User: The target is N-acyl homoserine lactonase.

Target sequence: MRLHSTTTGSGEFHVGLIHGLGGASATWQPLIDRMLATGRYTVTTLDLRGHGESDRAPSYTLTELADDVVESLPRGLHSVVGHSLGGAVLVRAVARLHPDHAIYLDPGFGLTLPTSGLAGRAFWALPPVSLGVMGLLQSRRSRAIRAAYGPSIRDALKKAQQQFDAKMAVGVFREVAFHPIAIAPPEAPSTIVLSDESPAVLPDSMATALEREGWQIRRLAGIHHDMHLEDPDRTFEAVADVL

Starting minibinder: MKKLTAELSNKEEKDKFIKELSEYLSKKYSKEFVEAIKPLISAAFAVLKDIDEEEREFLNKFFSLSYEDDESPFKKGMKIYIEDGKKILEMELN

Predicted structure:
Amino acid sequence: MRLHSTTTGSGEFHVGLIHGLGGASATWQPLIDRMLATGRYTVTTLDLRGHGESDRAPSYTLTELADDVVESLPRGLHSVVGHSLGGAVLVRAVARLHPDHAIYLDPGFGLTLPTSGLAGRAFWALPPVSLGVMGLLQSRRSRAIRAAYGPSIRDALKKAQQQFDAKMAVGVFREVAFHPIAIAPPEAPSTIVLSDESPAVLPDSMATALEREGWQIRRLAGIHHDMHLEDPDRTFEAVADVL
Amino acid sequence: MKKLTAELSNKEEKDKFIKELSEYLSKKYSKEFVEAIKPLISAAFAVLKDIDEEEREFLNKFFSLSYEDDESPFKKGMKIYIEDGKKILEMELN
Repeated sequence: MRLHSTTTGSGEFHVGLIHGLGGASATWQPLIDRMLATGRYTVTTLDLRGHGESDRAPSYTLTELADDVVESLPRGLHSVVGHSLGGAVLVRAVARLHPDHAIYLDPGFGLTLPTSGLAGRAFWALPPVSLGVMGLLQSRRSRAIRAAYGPSIRDALKKAQQQFDAKMAVGVFREVAFHPIAIAPPEAPSTIVLSDESPAVLPDSMATALEREGWQIRRLAGIHHDMHLEDPDRTFEAVADVL
Repeated sequence: MKKLTAELSNKEEKDKFIKELSEYLSKKYSKEFVEAIKPLISAAFAVLKDIDEEEREFLNKFFSLSYEDDESPFKKGMKIYIEDGKKILEMELN
């Protein structure tokens, strides 16, 4: 499907941004502000299906989300950035998008969730409860961090949370948990930026294996999962040479 | 169709909820599976009893979802609502 998109700036380097679960185009604004301040970038953001101003859909597989991005982003962009779910989408679209560089912020490549034995059976017996309670506990842990956001960003996050179709959450978490990405060379020059919380969405063993296959790994110590919101300056500095 | 309800802060209603859920699951699932579920539901009650209104709205977005796995006993969903100032968990069994 065609996604709602917004393009800002007039710089020569055209960058695409793909948000995570429950996000929207507006949740990129702190990072966009840094990019636009240089005068070097043109920035296109998307709202994934079931998010922001994009239409809801009857189905939300990672393949379908990637097909939407391929339909909605220009090919041959200077770079494309995917955060969390947006990283899981980007890795499935990158070969068709042909960016000069792909950048992944805490990408959802594999979840640290039980998938086998009694623990796996119990966890996946009622996924809305297991994932809902997990999401609640994560939200409580990040409350102090989000309180430091400016009011416009907090309002954008609240709006994005109200707009997103929660129907997709169980399916995409199950898909990544049971079918993590294959360990293989990247299909474009690729950089992964990891927070202190990255093991939840990219186990350390997978990150090490990807590095051996030619993925560039960078770490932002003392930063949590939503690095582009928490510390947009350090996030921008971490990727400025490959944008 | 069977609905189970419990006030989240009421220990007797929680214990009855878990007992009735266990009896329902025992008709289709192994004793081992049912015994593994019981402490998880009890732990969920401990977390849920202290939620605020914003958290209740967040959770209800997930709890109201139909689970599309036809083999799941829980595909009808759940909700947390307010009745006479009390938070009530409702689960609709398949």

Every structure and binding outcome here comes from prediction, and none from measurement.

The first round swaps binder Phe33 to Tyr, Leu40 to Val, Phe62 to Leu and Glu68 to Ala. What happens?

Model: Phe33 rests against target Arg121 and Ala125, and Phe62 against target Gly132, Phe164 and Ala166. The variant is about level by the score, so the parent sequence stays. Leu62 makes only light contacts and Tyr33 loses target Arg121, while Val40 settles against target Ala122, possibly compensating.

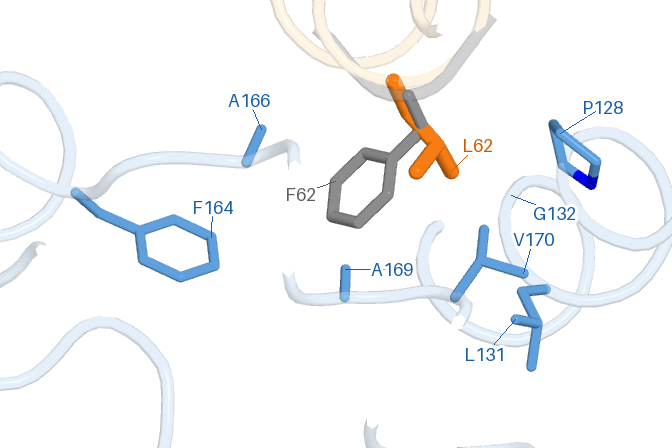
Phe62 to Leu, with the old side chain gray, the new one orange and target residues, including Gly132, Phe164 and Ala166, blue. Only one of the repeated predictions is pictured each time, with dashes for its possible hydrogen bonds; only those that persist from model to model count as bonds in the text.

User: What about Glu32 to Asn with Phe62 to Ile?

Model: Glu32 lies against target Leu118, and Phe62, in the binder's third helix, reaches target Gly132, Phe164 and Ala166. This pair is inferior by the score. Asn32 only grazes its partner, and Ile62 contacts just target Pro128. A shorter, branched side chain probably fills the ring's space poorly.

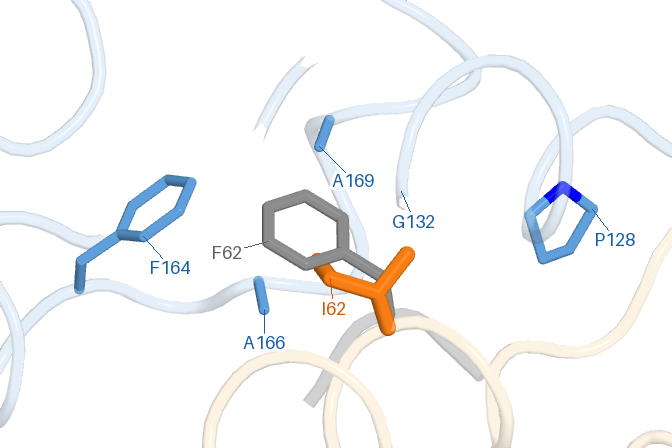
Phe62 to Ile, with target Pro128, Gly132, Phe164 and Ala166.

User: And Glu32 to Arg, Ile37 to Gly, Lys61 to Gln and Glu68 to His?

Model: Ile37 touches target Ala122, and Lys61 hydrogen-bonds to the target backbone at Gln161 and Phe164. By the score, the result is inferior. Gln61 keeps those bonds, but Gly37 loses contact. Glycine may also loosen the binder's second helix.

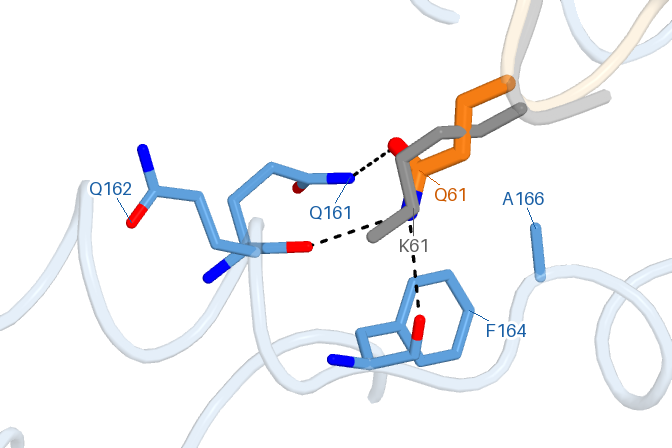
Lys61 to Gln, with target Gln161, Phe164 and Ala166.

User: How do Glu32 to Asn, Val47 to Ala, Leu65 to Gln and Ser66 to Ala fare?

Model: Val47 brushes the target helix from Val133 to Arg140, and Leu65 leans on target Ala166 and Lys167. The variant is superior by the score and becomes the parent sequence. The Ala47 backbone hydrogen-bonds to target Arg140, and Gln65 to the backbone of target Ala166. Binder Asp52 also gains a salt bridge to target Arg143. These polar links may explain the gain, though no swap is isolated.

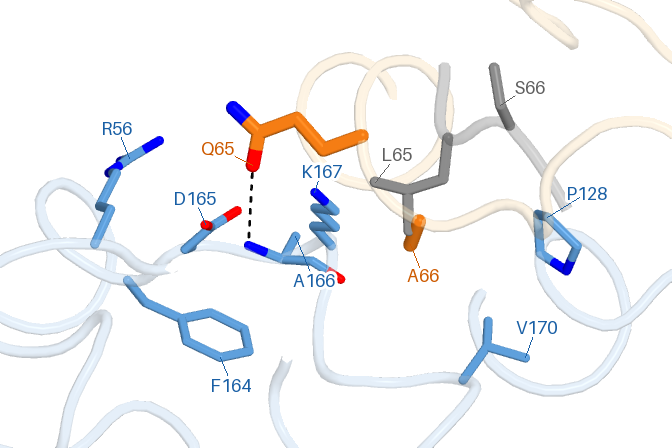
Leu65 to Gln and Ser66 to Ala, with target Pro128, Ala166 and Lys167.

User: What follows from Phe58 to Asn and Ser72 to Tyr?

Model: Phe58 contacts target Gln161, while Ser72, in a loop, has no lasting partner. This pair proves superior by the score and is carried forward. Asn58 only skims its partner, but Tyr72 lies against target Pro127 and Pro128. Aromatic rings pair well with prolines, making that a plausible source of the gain.

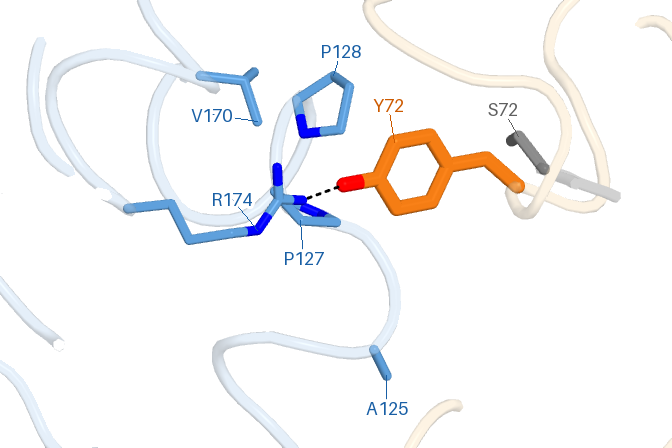
Ser72 to Tyr, with target Pro127 and Pro128.

User: What about Asn32 to Gln, Ala47 to Glu, Ala66 to Leu and Glu68 to Phe?

Model: Ala47 bonds through its backbone to target Arg140, and Ala66 touches target Pro128. The score puts this variant far inferior. Glu47 forms a salt bridge with that arginine instead, and binder Gln65 loses its hydrogen bond. Larger side chains at 47 and 66 may disturb a close fit.

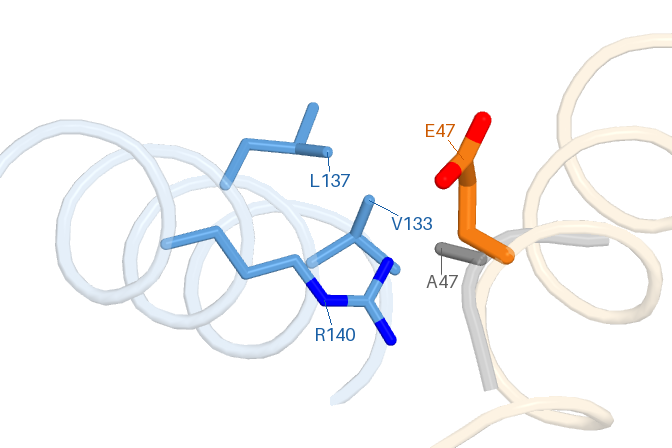
Ala47 to Glu, with target Val133, Leu137 and Arg140.

User: And Asn10 to Ser, Phe63 to Leu, Glu68 to Lys and Met78 to Val?

Model: Phe63 meets target Pro128, and Met78 meets target Val129. The outcome is comparable by the score, and the parent sequence stands. Leu63 still reaches the proline, while Val78 loses contact, suggesting that the methionine is dispensable here.

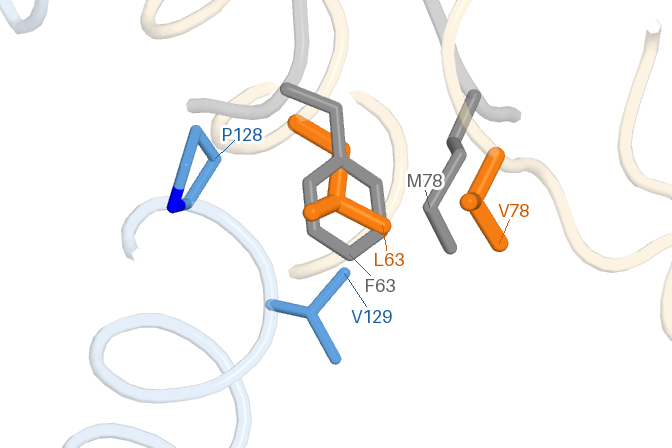
Phe63 to Leu and Met78 to Val, with target Pro128 and Val129.

User: What do Lys14 to Gln and Glu83 to Lys do?

Model: Neither original residue engages the target. By the score, little changes, so neither swap is kept. The replacements also stay off the interface, which probably explains it.

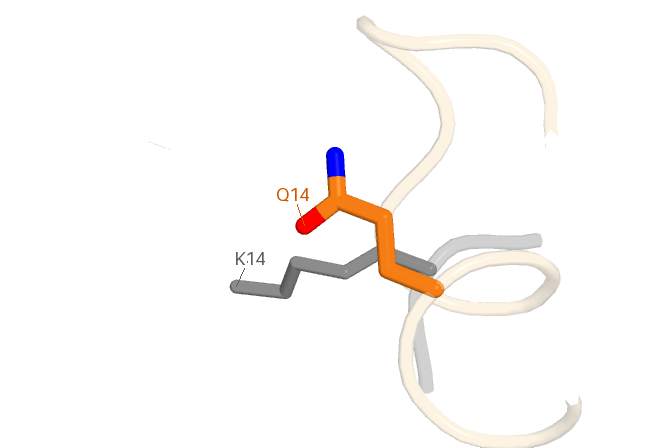
Lys14 to Gln, with no target residue near enough to draw.

User: How about Phe33 to Val, Asp52 to Pro, Phe62 to Arg and Glu68 to Asp?

Model: Phe33 touches target Ala125, Asp52 pairs with target Arg143, and Phe62 nestles among target Pro128, Leu131, Gly132 and Ala169. This round is far inferior by the score. The binder shifts, Pro52 cannot form the salt bridge, and Arg62 merely grazes target Gly135. A charged side chain likely suits that nonpolar patch badly.

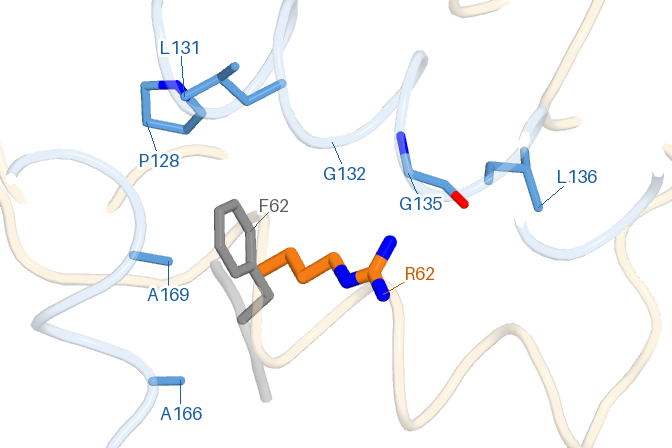
Phe62 to Arg, with target Pro128, Leu131, Gly132 and Gly135.

User: And Ile41 to Met with Ser64 to Lys?

Model: Ile41 lightly touches target Leu126, and Ser64 has no regular partner. The pair roughly ties by the score and is not kept. Met41 brushes target Val129 and Lys64 stays clear, so both positions seem peripheral.

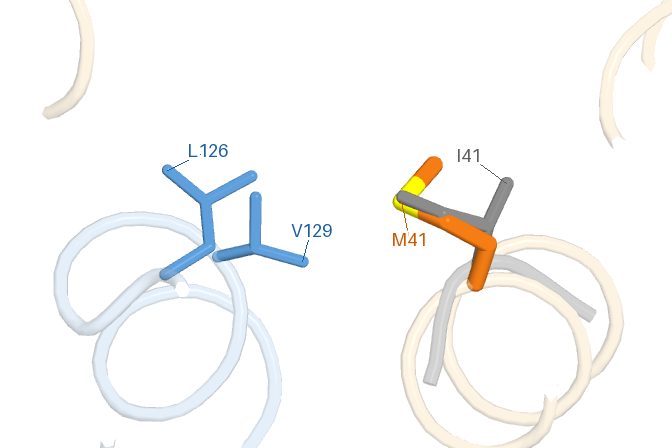
Ile41 to Met, with target Leu126 and Val129.

User: What happens with Ala36 to His, Asp50 to Tyr, Glu55 to Asp and Gln65 to Thr?

Model: Ala36 touches target Ala122, Glu55 forms salt bridges with target Arg140 and Arg143, and Gln65 bonds to the target backbone. By the score, the variant is far inferior. Asp55 keeps the bridges, Thr65 lacks the hydrogen bond, and His36 meets target Leu118 instead. Yet the Tyr50 backbone gains a bond to target Arg140, so the contacts do not fully explain so large a drop.

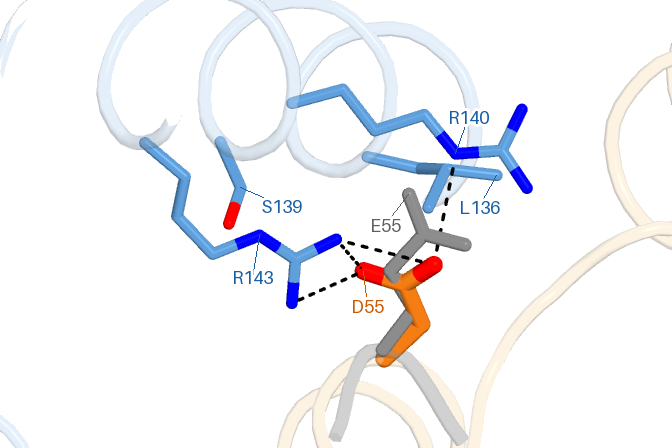
Glu55 to Asp, with target Leu136, Arg140 and Arg143.

User: What about Ile51 to Tyr and Tyr72 to Ile?

Model: Ile51 skims target Arg140, and Tyr72 covers target Pro127 and Pro128. These swaps come out inferior by the score. Tyr51 remains a glancing contact, while Ile72 keeps only target Pro127. That supports the idea that a broad ring suits these prolines.

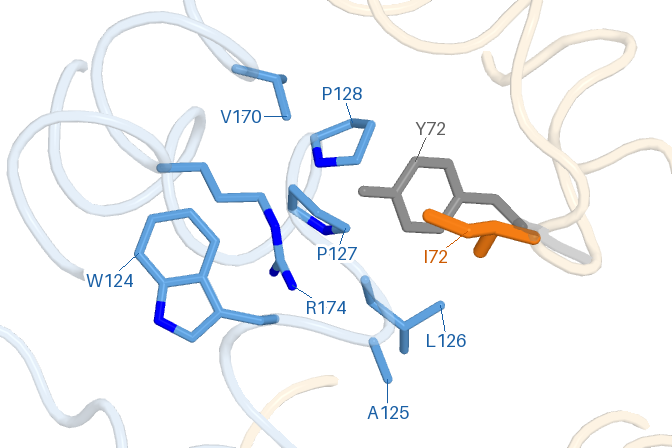
Tyr72 to Ile, with target Pro127, Pro128 and Val170.

User: And Phe62 to Thr, Glu68 to Tyr, Pro73 to Val and Phe74 to Val?

Model: Phe62 occupies the patch around target Leu131, while Pro73 and Phe74 touch target Leu126. The combination is inferior by the score. Tyr68 gains target Val170, Val73 makes a backbone hydrogen bond with target Ala125, and Val74 keeps its partner. Thr62, however, only brushes target Ala166, and losing that ring may outweigh the gains.

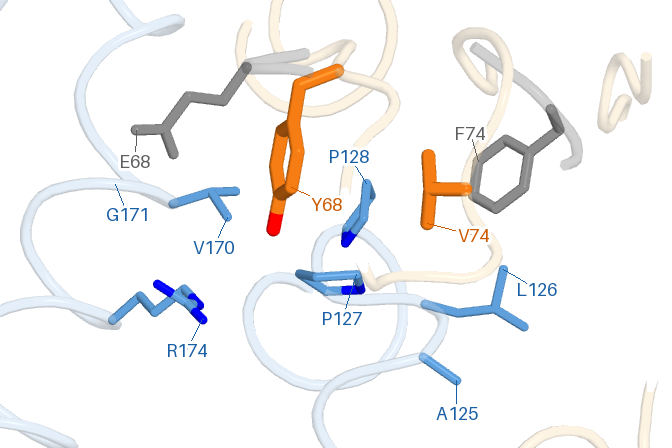
Glu68 to Tyr and Phe74 to Val, with target Leu126 and Val170.

User: How do Leu40 to Arg, Lys61 to Phe, Phe63 to Asp and Tyr67 to Val fare?

Model: Leu40 contacts target Leu126, Val129 and Ser130, Lys61 bonds to the target backbone, and Phe63 meets target Pro128. The result is far inferior by the score. Arg40 moves to target Ala122 and Phe123, Phe61 cannot donate lysine's hydrogen bonds, and Asp63 disengages. Lost bonds and charges beside nonpolar surface probably both contribute.

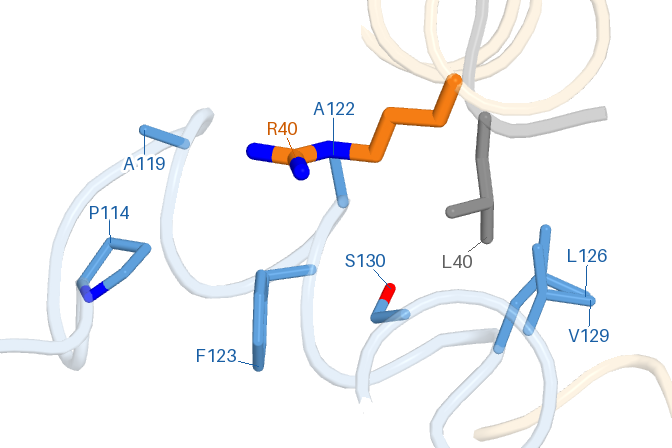
Leu40 to Arg, with target Ala122, Phe123, Leu126 and Val129.

User: What about Ser30 to Glu, Asp52 to Glu, Pro73 to Ala and Lys75 to Ser?

Model: Among these loop residues, Asp52 pairs with target Arg143 and Pro73 touches target Leu126, while the others lack steady partners. Superior by the score, this variant becomes the parent sequence. Glu30 adds a salt bridge to target Arg121, Glu52 retains its bridge, Ala73 meets target Ala125, and Ser75 grazes target Leu126. The new charge pair may help, though it is not tested alone.

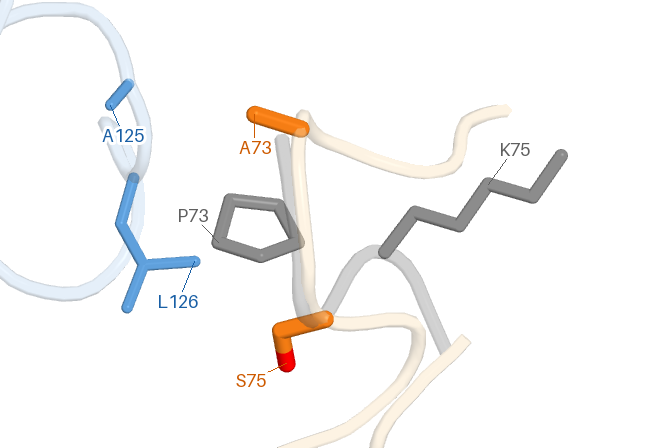
Pro73 to Ala and Lys75 to Ser, with target Ala125 and Leu126 and the old binder overlaid on the new pose.

User: And Ile41 to Met with Phe63 to Leu?

Model: Ile41 skims target Leu126, and Phe63 rests on target Pro128. The pair is inferior by the score, although each swap appears in an earlier level round. Both replacements keep those contacts, but binder Glu30 loses its salt bridge and Ile37 leaves target Ala122, so the cost may be indirect.

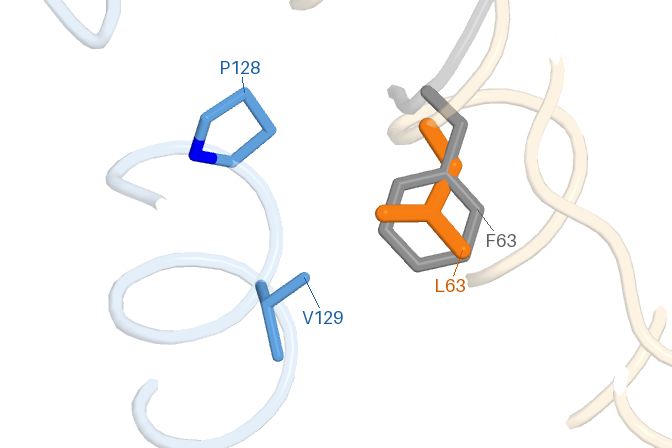
Phe63 to Leu, with target Pro128 and Val129.

User: Which design is best overall, and what does this target want?

Model: The best carries the swaps from rounds four, five and fifteen: MKKLTAELSNKEEKDKFIKELSEYLSKKYEKNFVEAIKPLISAAFAALKDIEEEERENLNKFFSQAYEDDEYAFSKGMKIYIEDGKKILEMELN

It is far superior to the start by the score, and its interface is predicted with confidence.

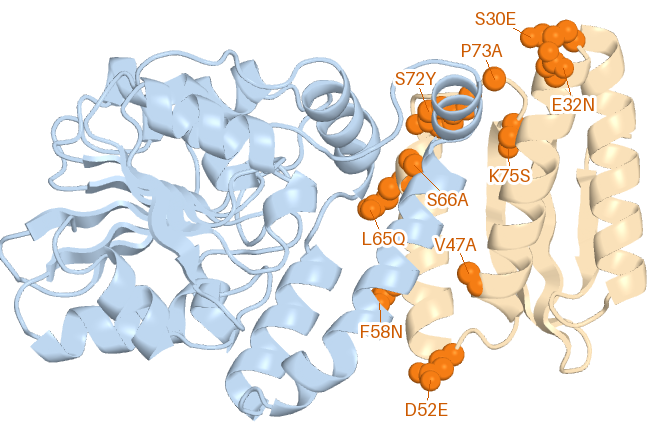
The final complex, with the target pale blue, the binder pale orange and side chains changed from the start as orange spheres.

The predictions favor a nonpolar center. Binder Phe62 fits against target Pro128, Leu131 and Gly132, while Phe63, Tyr72 and Phe74 cover the target stretch from Leu126 to Pro128. Aromatic rings appear well suited here, although leucine at 62 or 63 is tolerated in some combinations.

Around that center, they favor acidic binder residues facing target arginines: Glu30 for Arg121, Glu52 for Arg143, and Glu55 for Arg140 and Arg143. They also favor hydrogen-bond donors at binder positions 61 and 65, facing the target backbone at Gln161, Phe164 and Ala166, and small side chains at binder positions 47 and 66.

Since swaps come in groups, the cautions are inferences. The predictions disfavor designs with charges at binder positions 40, 62 or 63, isoleucine or threonine at 62, glycine at 37, or no ring at 72.